Substitutions in a nanobody against a Bradyrhizobium ribosomal subunit interface protein

The target is a ribosomal subunit interface protein from Bradyrhizobium.

Target sequence: MLIDVRTDGNVEAGEQLSQDVKASLHAVLHRYEDQVRRIDVQLSDAVSHKPSHDDKSCKIEVHRDGGEPIVAAHQDSFMEQAVRGAVHKLKRALDHAFGKEAVSDQLRDHR

Starting nanobody sequence: QLQLVESGGGLVQAGGSMRLSCAASRNIANYRAGWHRQAPGKQRELVAKIDGDSTNYADSVKGRFTISRDNTKNTVYLQMNSLKVEDTAVYYCAAGLRRSYSSYWGQGTQVTVSS

Structure prediction before any mutation:
């Protein structure tokens, strides 16, 4: 499972940021790891638009075979919270998309 | 390490007022500070932020809540007026440098608005 974390020029990038985002994603995506090929994360900051109280943004795209990407996004005044909110929304979207498989997990024990 | 401690929460009747305080363990004048809240079963949401002279509010509290800070006391305030039952939540203080990923959070203080 490949995770690519990208930032725009208004967000301080670094190895620690990338590791923190990946850790948050692995905690949620562990159950679906075999069904996910690539995850693209975009972190951005709308510094030039000061009227918004939610100027940090996180967008996550989960790429899989045979379907449209699963997308979640969240905004907040703090980048960590934008990521946390996006990850929370992503978990809900994944559970919905793969929820038929989650219901059959007990039946899969015979496989 | 920056530590944040919230106080001032409690029980209040609808239409009432309450002021929350967030004491920081060191000077936070260069930090963006804010208040978030989380009601049971809901996602944590931003309520208000202060960054230098700039303040911003969620639409649901605009005109009723005021964020401020006193840098000489390393304290951030949230004045909450015209409280509604929907304002019932745990309120969290946050602070972080404007461009940093990581931010610091308090333990939260319960606000309960009764009808």
């Amino acid at each position: 499972m490949l995770i690519d974390v990208r930032t725009d020029g208004n967000v301080e990038a670094g190895e620690q940021l990338s590791q923190d985002v990946k850790a948050s994603l692995h905690a949620v995506l562990h159950r679906y790891e075999d069904q996910v090929r690539r995850i693209d994360v975009q972190l951005s900051d709308a510094v030039s638009h000061k009227p918004s109280h939610d100027d940090k943004s996180c967008k996550i795209e989960v790429h899989r075979d045979g379907g449209e990407p699963i997308v979640a996004a969240h905004q907040d005044s703090f980048m960590e919270q934008a990521v946390r909110g996006a990850v929370h929304k992503l978990k809900r979207a994944l559970d919905h998309a793969f929820g038929k498989e989650a219901v059959s997990d007990q039946l899969r024990d015979h496989r | 390490q920056l530590q944040l401690v919230e106080s001032g929460g409690g029980l209040v009747q609808a239409g009432g007022s309450m002021r929350l305080s967030c004491a920081a363990s060191r000077n936070i004048a260069n930090y963006r500070a804010g208040w978030h809240r989380q009601a049971p079963g809901k996602q944590r949401e931003l309520v208000a932020k202060i960054d230098g002279d700039s303040t911003n509010y969620a639409d649901s509290v605009k005109g009723r809540f005021t964020i401020s800070r006193d840098n000489t006391k390393n304290t951030v305030y949230l004045q909450m007026n015209s409280l509604k039952v929907e304002d019932t939540a745990v309120y969290y203080c946050a602070a972080g440098l404007r461009r940093s990923y990581s931010s610091y959070w308090g333990q939260g203080t319960q606000v309960t608005v009764s009808s």

All structures and changes in binding described here are computed, not measured.

1. The first mutant changes A to D at position 58, in the binder's CDR2. According to the prediction, it holds the target about as well as the starting design, which serves as the baseline. A58 only grazes target H53, whereas D58 packs against it, and binder N56 gains packing with target S52. The added contact with this loop brings no evident benefit, so the baseline stays.

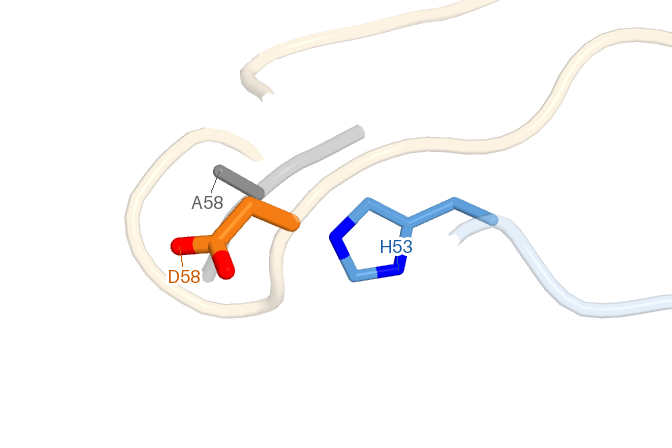
A to D at position 58, with the old side chain in gray, the new one in orange and target H53 in blue. Throughout, dashed lines are the polar contacts of just the one model drawn; the text follows the consensus of the predictions, so the two can differ.

2. The expected effect on affinity of Y to T at position 101, in CDR3, is strongly detrimental. Y101 packs against target L17, D20, V21, M79, E80 and V83, and its backbone hydrogen-bonds to that of E80. The mutant cannot be placed on the target with confidence. Threonine probably cannot cover this largely hydrophobic helical surface as the aromatic ring does. Y101 is kept.

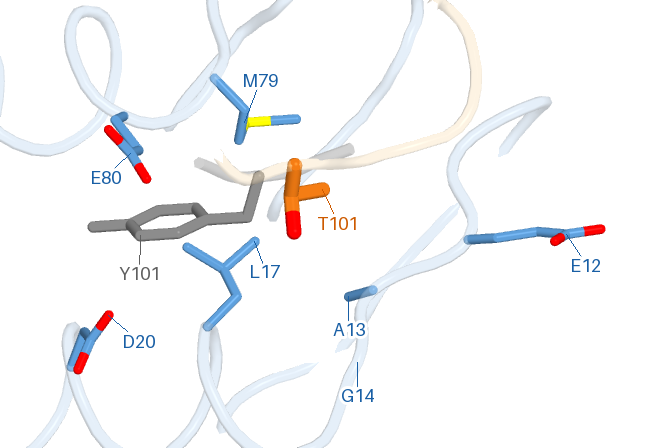
Y to T at position 101, with target E12, A13, G14, L17, D20, M79 and E80.

3. Changing S to R at position 103, in CDR3, should make binding much weaker. S103 lies against target F78 and forms a hydrogen bond from its backbone to target E80. With arginine, no reliable binding arrangement emerges. A likely reason is that a backbone held so close to the target leaves little room for a long side chain. S103 is kept.

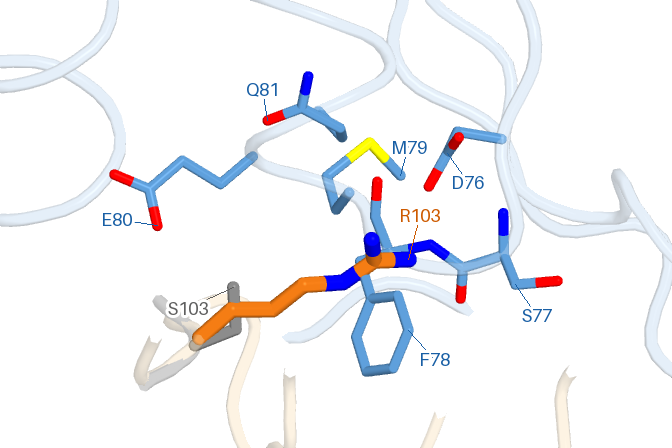
S to R at position 103, laid onto the baseline's pose, with target residues D76 through Q81.

4. Versus the baseline, the mutant with A to L at position 94, in CDR3, is predicted to bind worse. The methyl group of A94 packs against target F78, while the leucine mutant's position on the target is uncertain. Both side chains are hydrophobic, which suggests that the difficulty is leucine's size. Alanine stays.

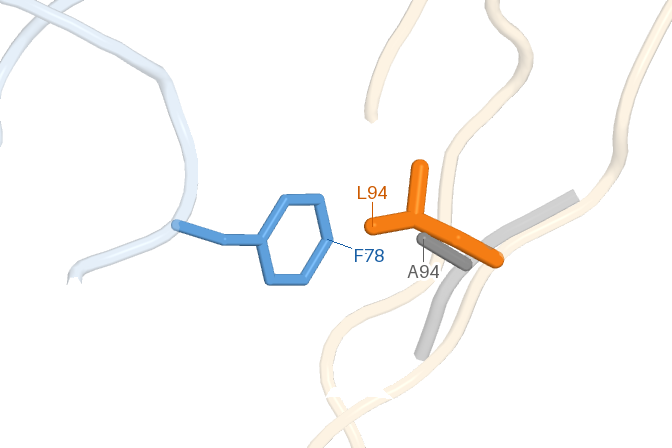
A to L at position 94, with target F78.

5. Against the baseline, S to M at position 103 loses heavily on predicted affinity. Serine's contacts with target F78 and E80 give way to a complex that cannot be modelled confidently. Methionine is uncharged and often suits an aromatic neighbour, so its result, alongside that of arginine, points to bulk more than charge. The substitution is dropped.

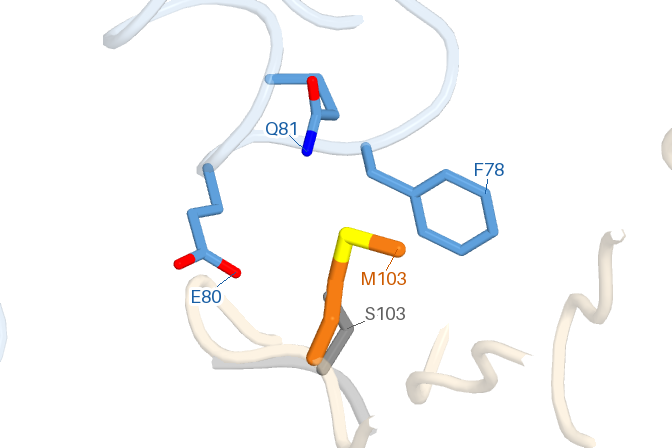
S to M at position 103, with target F78, E80 and Q81.

6. According to the prediction, G to W at position 96, in CDR3, makes the binder far worse at holding the target. G96 makes only glancing contact with target F78, and the mutant has no dependable bound structure. The large indole ring may crowd F78, or the loop may need a backbone shape that glycine permits. G96 is retained.

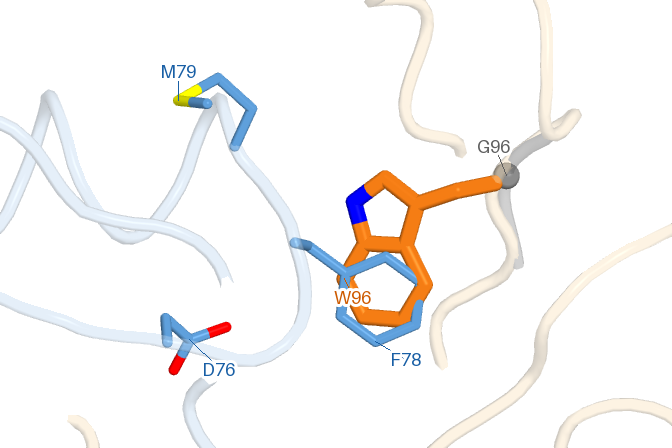
G to W at position 96, laid onto the baseline's pose, with target D76, F78 and M79.

7. For S to H at position 103, the computed effect on affinity is severely detrimental. Serine fits beside target F78 and E80, but histidine yields no convincing placement. Histidine is polar and can form hydrogen bonds, so polarity alone appears insufficient, and limited space remains the simplest explanation. The baseline is unchanged.

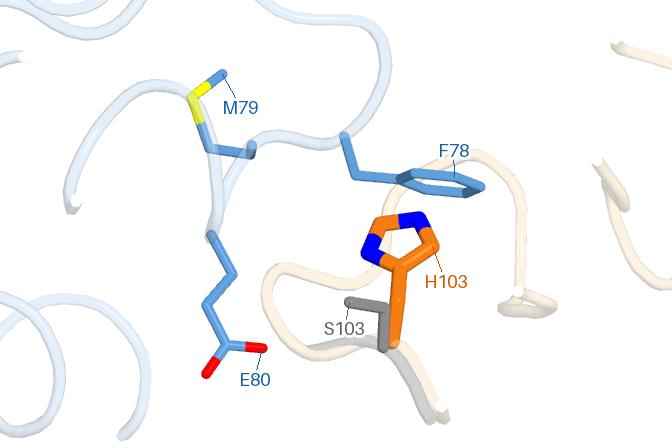
S to H at position 103, with target F78, M79 and E80.

8. Introducing S to R at position 102, in CDR3, should make binding tighter. S102 scarcely reaches target D20 and E80, whereas the longer, positively charged R102 forms salt bridges with both. In the framework, binder R44 gains a hydrogen bond to target Q81, while binder H36, Q43 and L46 lose their respective interactions with target D76, H88 and S77 (a hydrogen bond for H36, packing for the others). The charge pairing plausibly outweighs these losses. This mutant becomes the baseline.

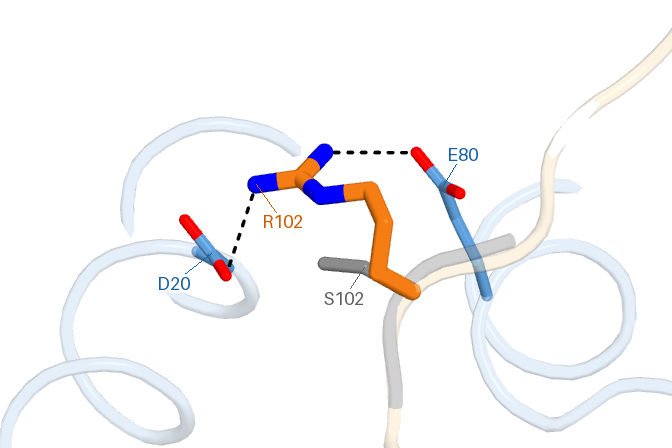
S to R at position 102, with target D20 and E80.

9. Compared with the new baseline, the mutant with Y to K at position 101 is expected to bind far worse. Y101 here packs against target L17, D20, M79, E80 and V83, and the lysine mutant has no trustworthy placement. Although D20 and E80 are acidic, a positive charge apparently cannot make up for the lost ring. Tyrosine stays.

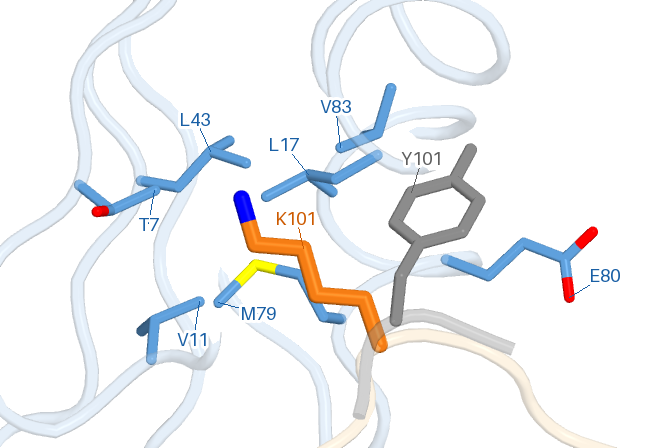
Y to K at position 101, laid onto the baseline's pose, with target T7, V11, L17, L43, M79, E80 and V83.

10. Against the baseline, R to V at position 32, in CDR1, wins on modelled affinity. R32 forms a salt bridge with target D55, hydrogen-bonds to the backbone of target S77 and packs against target F78, but it also lies near the positive charge of target K56. V32 keeps only the F78 packing. Binder S103 gains a hydrogen bond to target Q81, as binder R44 loses its own to Q81 and binder R99 loses one to the backbone of target N10. Relief of the charge repulsion may be worth more than the bonds given up. V32 joins R102 in the baseline.

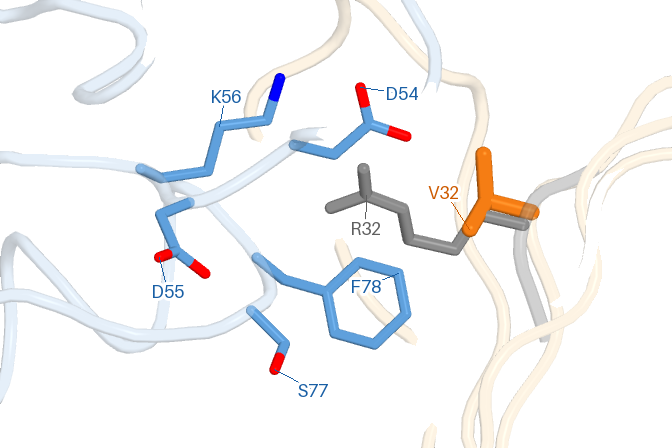
R to V at position 32, with target D54, D55, K56, S77 and F78.

11. By the prediction, Y to G at position 101 leaves the binder much less able to hold the target. Glycine has no side chain to replace tyrosine's packing against target L17, M79, V83 and their neighbours, and no well-defined complex results. It could in principle keep the backbone hydrogen bond to target E80, so that bond alone seems not to be enough. The substitution is dropped.

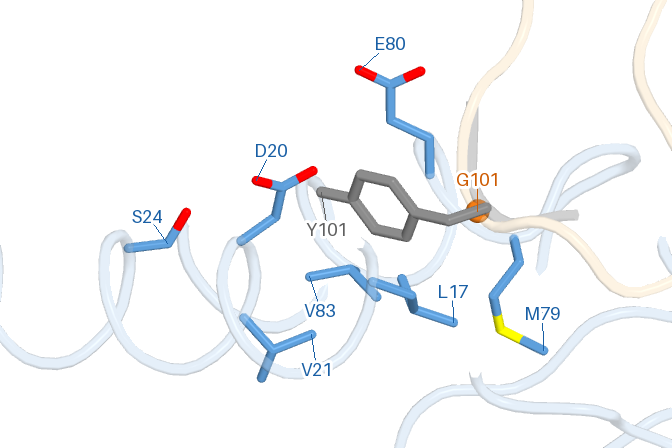
Y to G at position 101, with target L17, D20, V21, S24, M79, E80 and V83.

12. The expected effect on affinity of Y to L at position 101 is strongly detrimental. Leucine offers a hydrophobic side chain to the patch that tyrosine covers, including target L17, M79 and V83, yet the mutant cannot be positioned reliably. Taken with threonine, lysine and glycine, this suggests that the site needs tyrosine's reach and flat shape, and perhaps its hydroxyl group. Y101 remains.

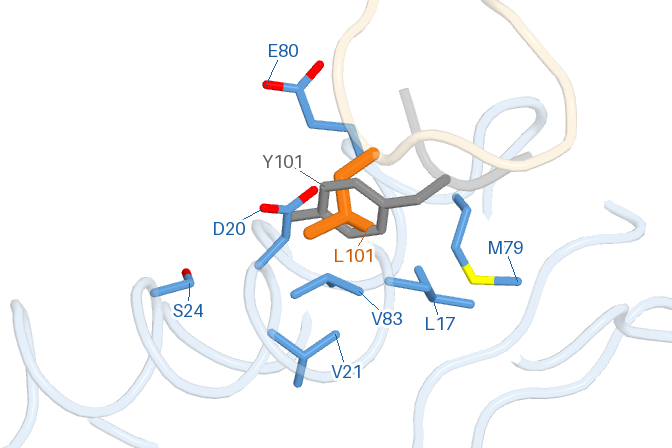
Y to L at position 101, with target L17, D20, V21, S24, M79, E80 and V83.

13. Changing D to G at position 53, in the binder's CDR2, should make little difference to binding. Neither residue keeps up any contact with the target, which probably explains why removing a charge and loosening the backbone go unnoticed. The baseline keeps D53.

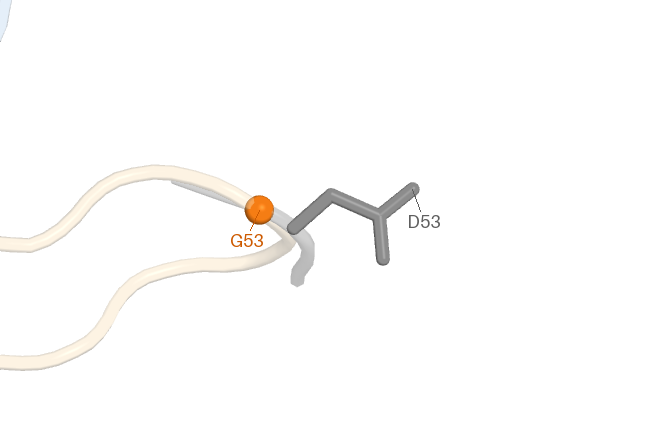
D to G at position 53, with no target residue near enough to be drawn.

14. Versus the baseline, the mutant with S to I at position 103 is predicted to bind far worse. S103 now hydrogen-bonds to target E80 and Q81, in addition to its backbone bond to E80 and its packing against target F78. The mutant's binding geometry is unresolved. Isoleucine lacks the hydroxyl group and, like arginine, methionine and histidine, is probably too large for the space. Serine stays.

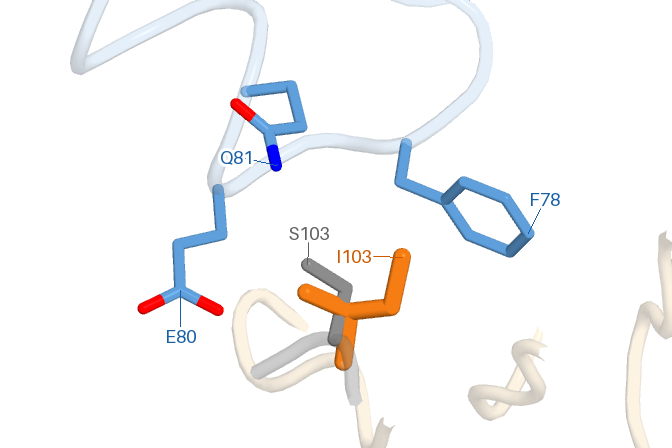
S to I at position 103, with target F78, E80 and Q81.

15. Set against the baseline, S to G at position 100, in CDR3, wins on computed affinity. S100 brushes target E12 and M79, G100 brushes only M79, and binder V32 loses its packing against target F78. The contacts do not explain the gain. One possibility is that glycine lets the loop turn more easily just before binder Y101. G100 is carried forward with V32 and R102.

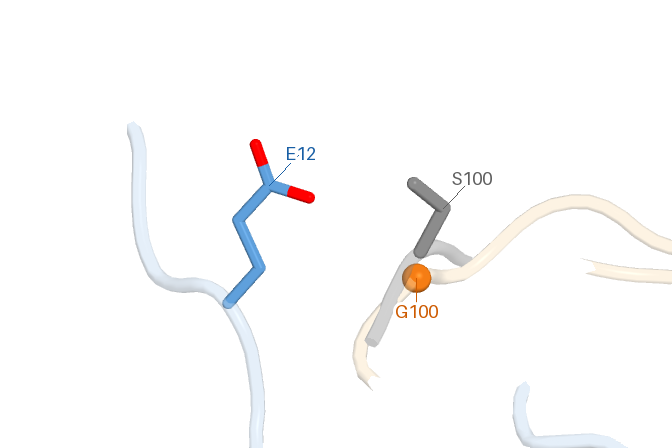
S to G at position 100, with target E12.

16. According to the prediction, N to T at position 30, in CDR1, makes the binder no better or worse at holding the target. Neither side chain has a lasting contact with it. Elsewhere, binder K49 gains a hydrogen bond to the backbone of target H53 and binder R99 loses packing with target E12, changes that may be minor or may cancel. N30 is kept.

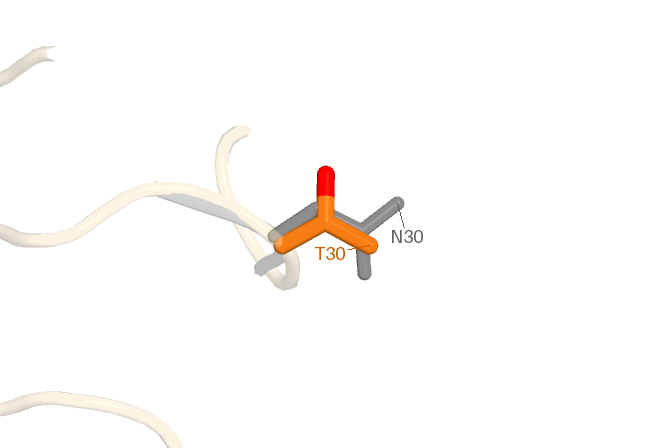
N to T at position 30, with no target residue near enough to be drawn.

17. For R to Y at position 98, in CDR3, the modelled effect on affinity is detrimental. Both residues hydrogen-bond through their backbone to target K56. Y98 adds a hydrogen bond to target D45, but binder R99 no longer packs against target E12. That loss, or the removal of a positive charge near acidic target residues, may cost more than the new bond returns. R98 is retained.

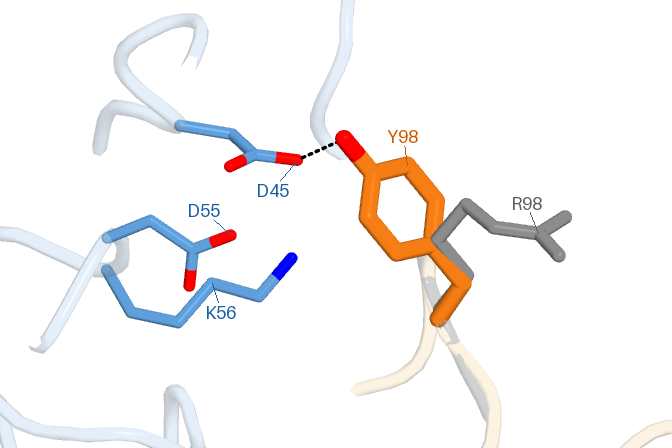
R to Y at position 98, with target D45, D55 and K56.

18. Introducing A to L at position 58, in CDR2, should leave binding about the same. A58 lightly touches target H53, while L58 has no persistent target contact. As aspartate also makes little difference here, the position seems to contribute little. The baseline keeps A58.

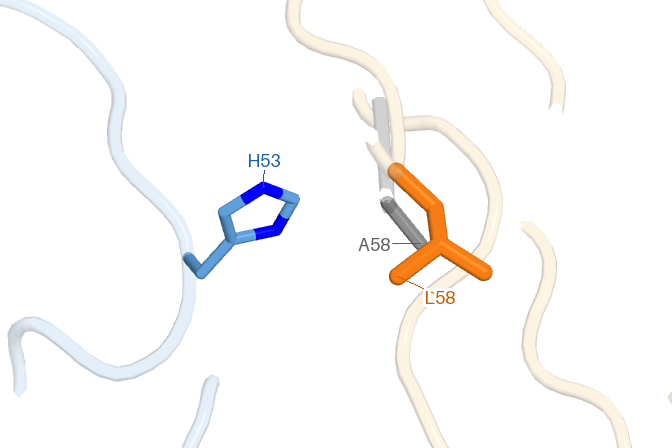
A to L at position 58, with target H53.

The best design overall carries R to V at position 32, S to G at position 100 and S to R at position 102. It is predicted to bind far better than the start, and its interface is modelled with moderate confidence.

Final nanobody sequence: QLQLVESGGGLVQAGGSMRLSCAASRNIANYVAGWHRQAPGKQRELVAKIDGDSTNYADSVKGRFTISRDNTKNTVYLQMNSLKVEDTAVYYCAAGLRRGYRSYWGQGTQVTVSS

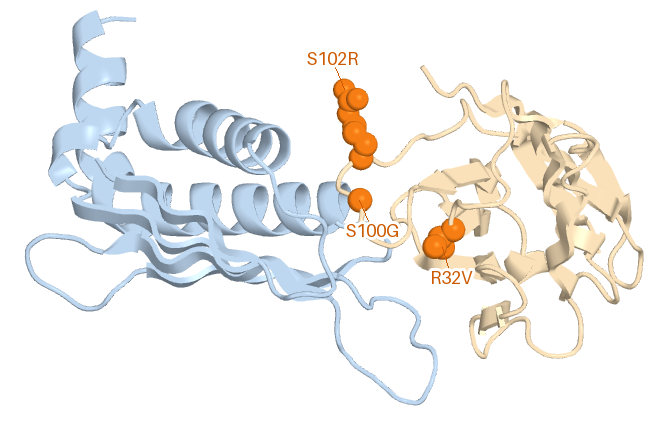
The whole final complex, with the target in pale blue, the binder in pale orange and the side chains that differ from the start as orange spheres.

The predictions favor a binder whose CDR3 fits closely against the target segment from F78 to V83 and the helix bearing L17 and D20. Binder position 101 calls for tyrosine, whose ring spans both, and position 103 for serine, small and able to hydrogen-bond to target E80 and Q81. Small residues are also preferred at binder positions 94 and 96, beside target F78. Around this core, binder W105 packs against target F78 and Q81, binder R98 and R99 hold target K56, G9 and E12, and binder L46, K49, N56 and Y57 meet the target loop from S52 to D55. Of these surrounding positions only 98 is tested, and there arginine is preferred to tyrosine.

The predictions also favor arginine at binder position 102, near target D20 and E80, although the salt bridges it forms on introduction are not among the main contacts of the final model. They prefer glycine at position 100 and, at position 32, a neutral valine to an arginine close to target K56. Binder positions 30, 53 and 58 tolerate the substitutions tried. The changes to avoid are replacing the ring at 101 and adding bulk at 94, 96 or 103.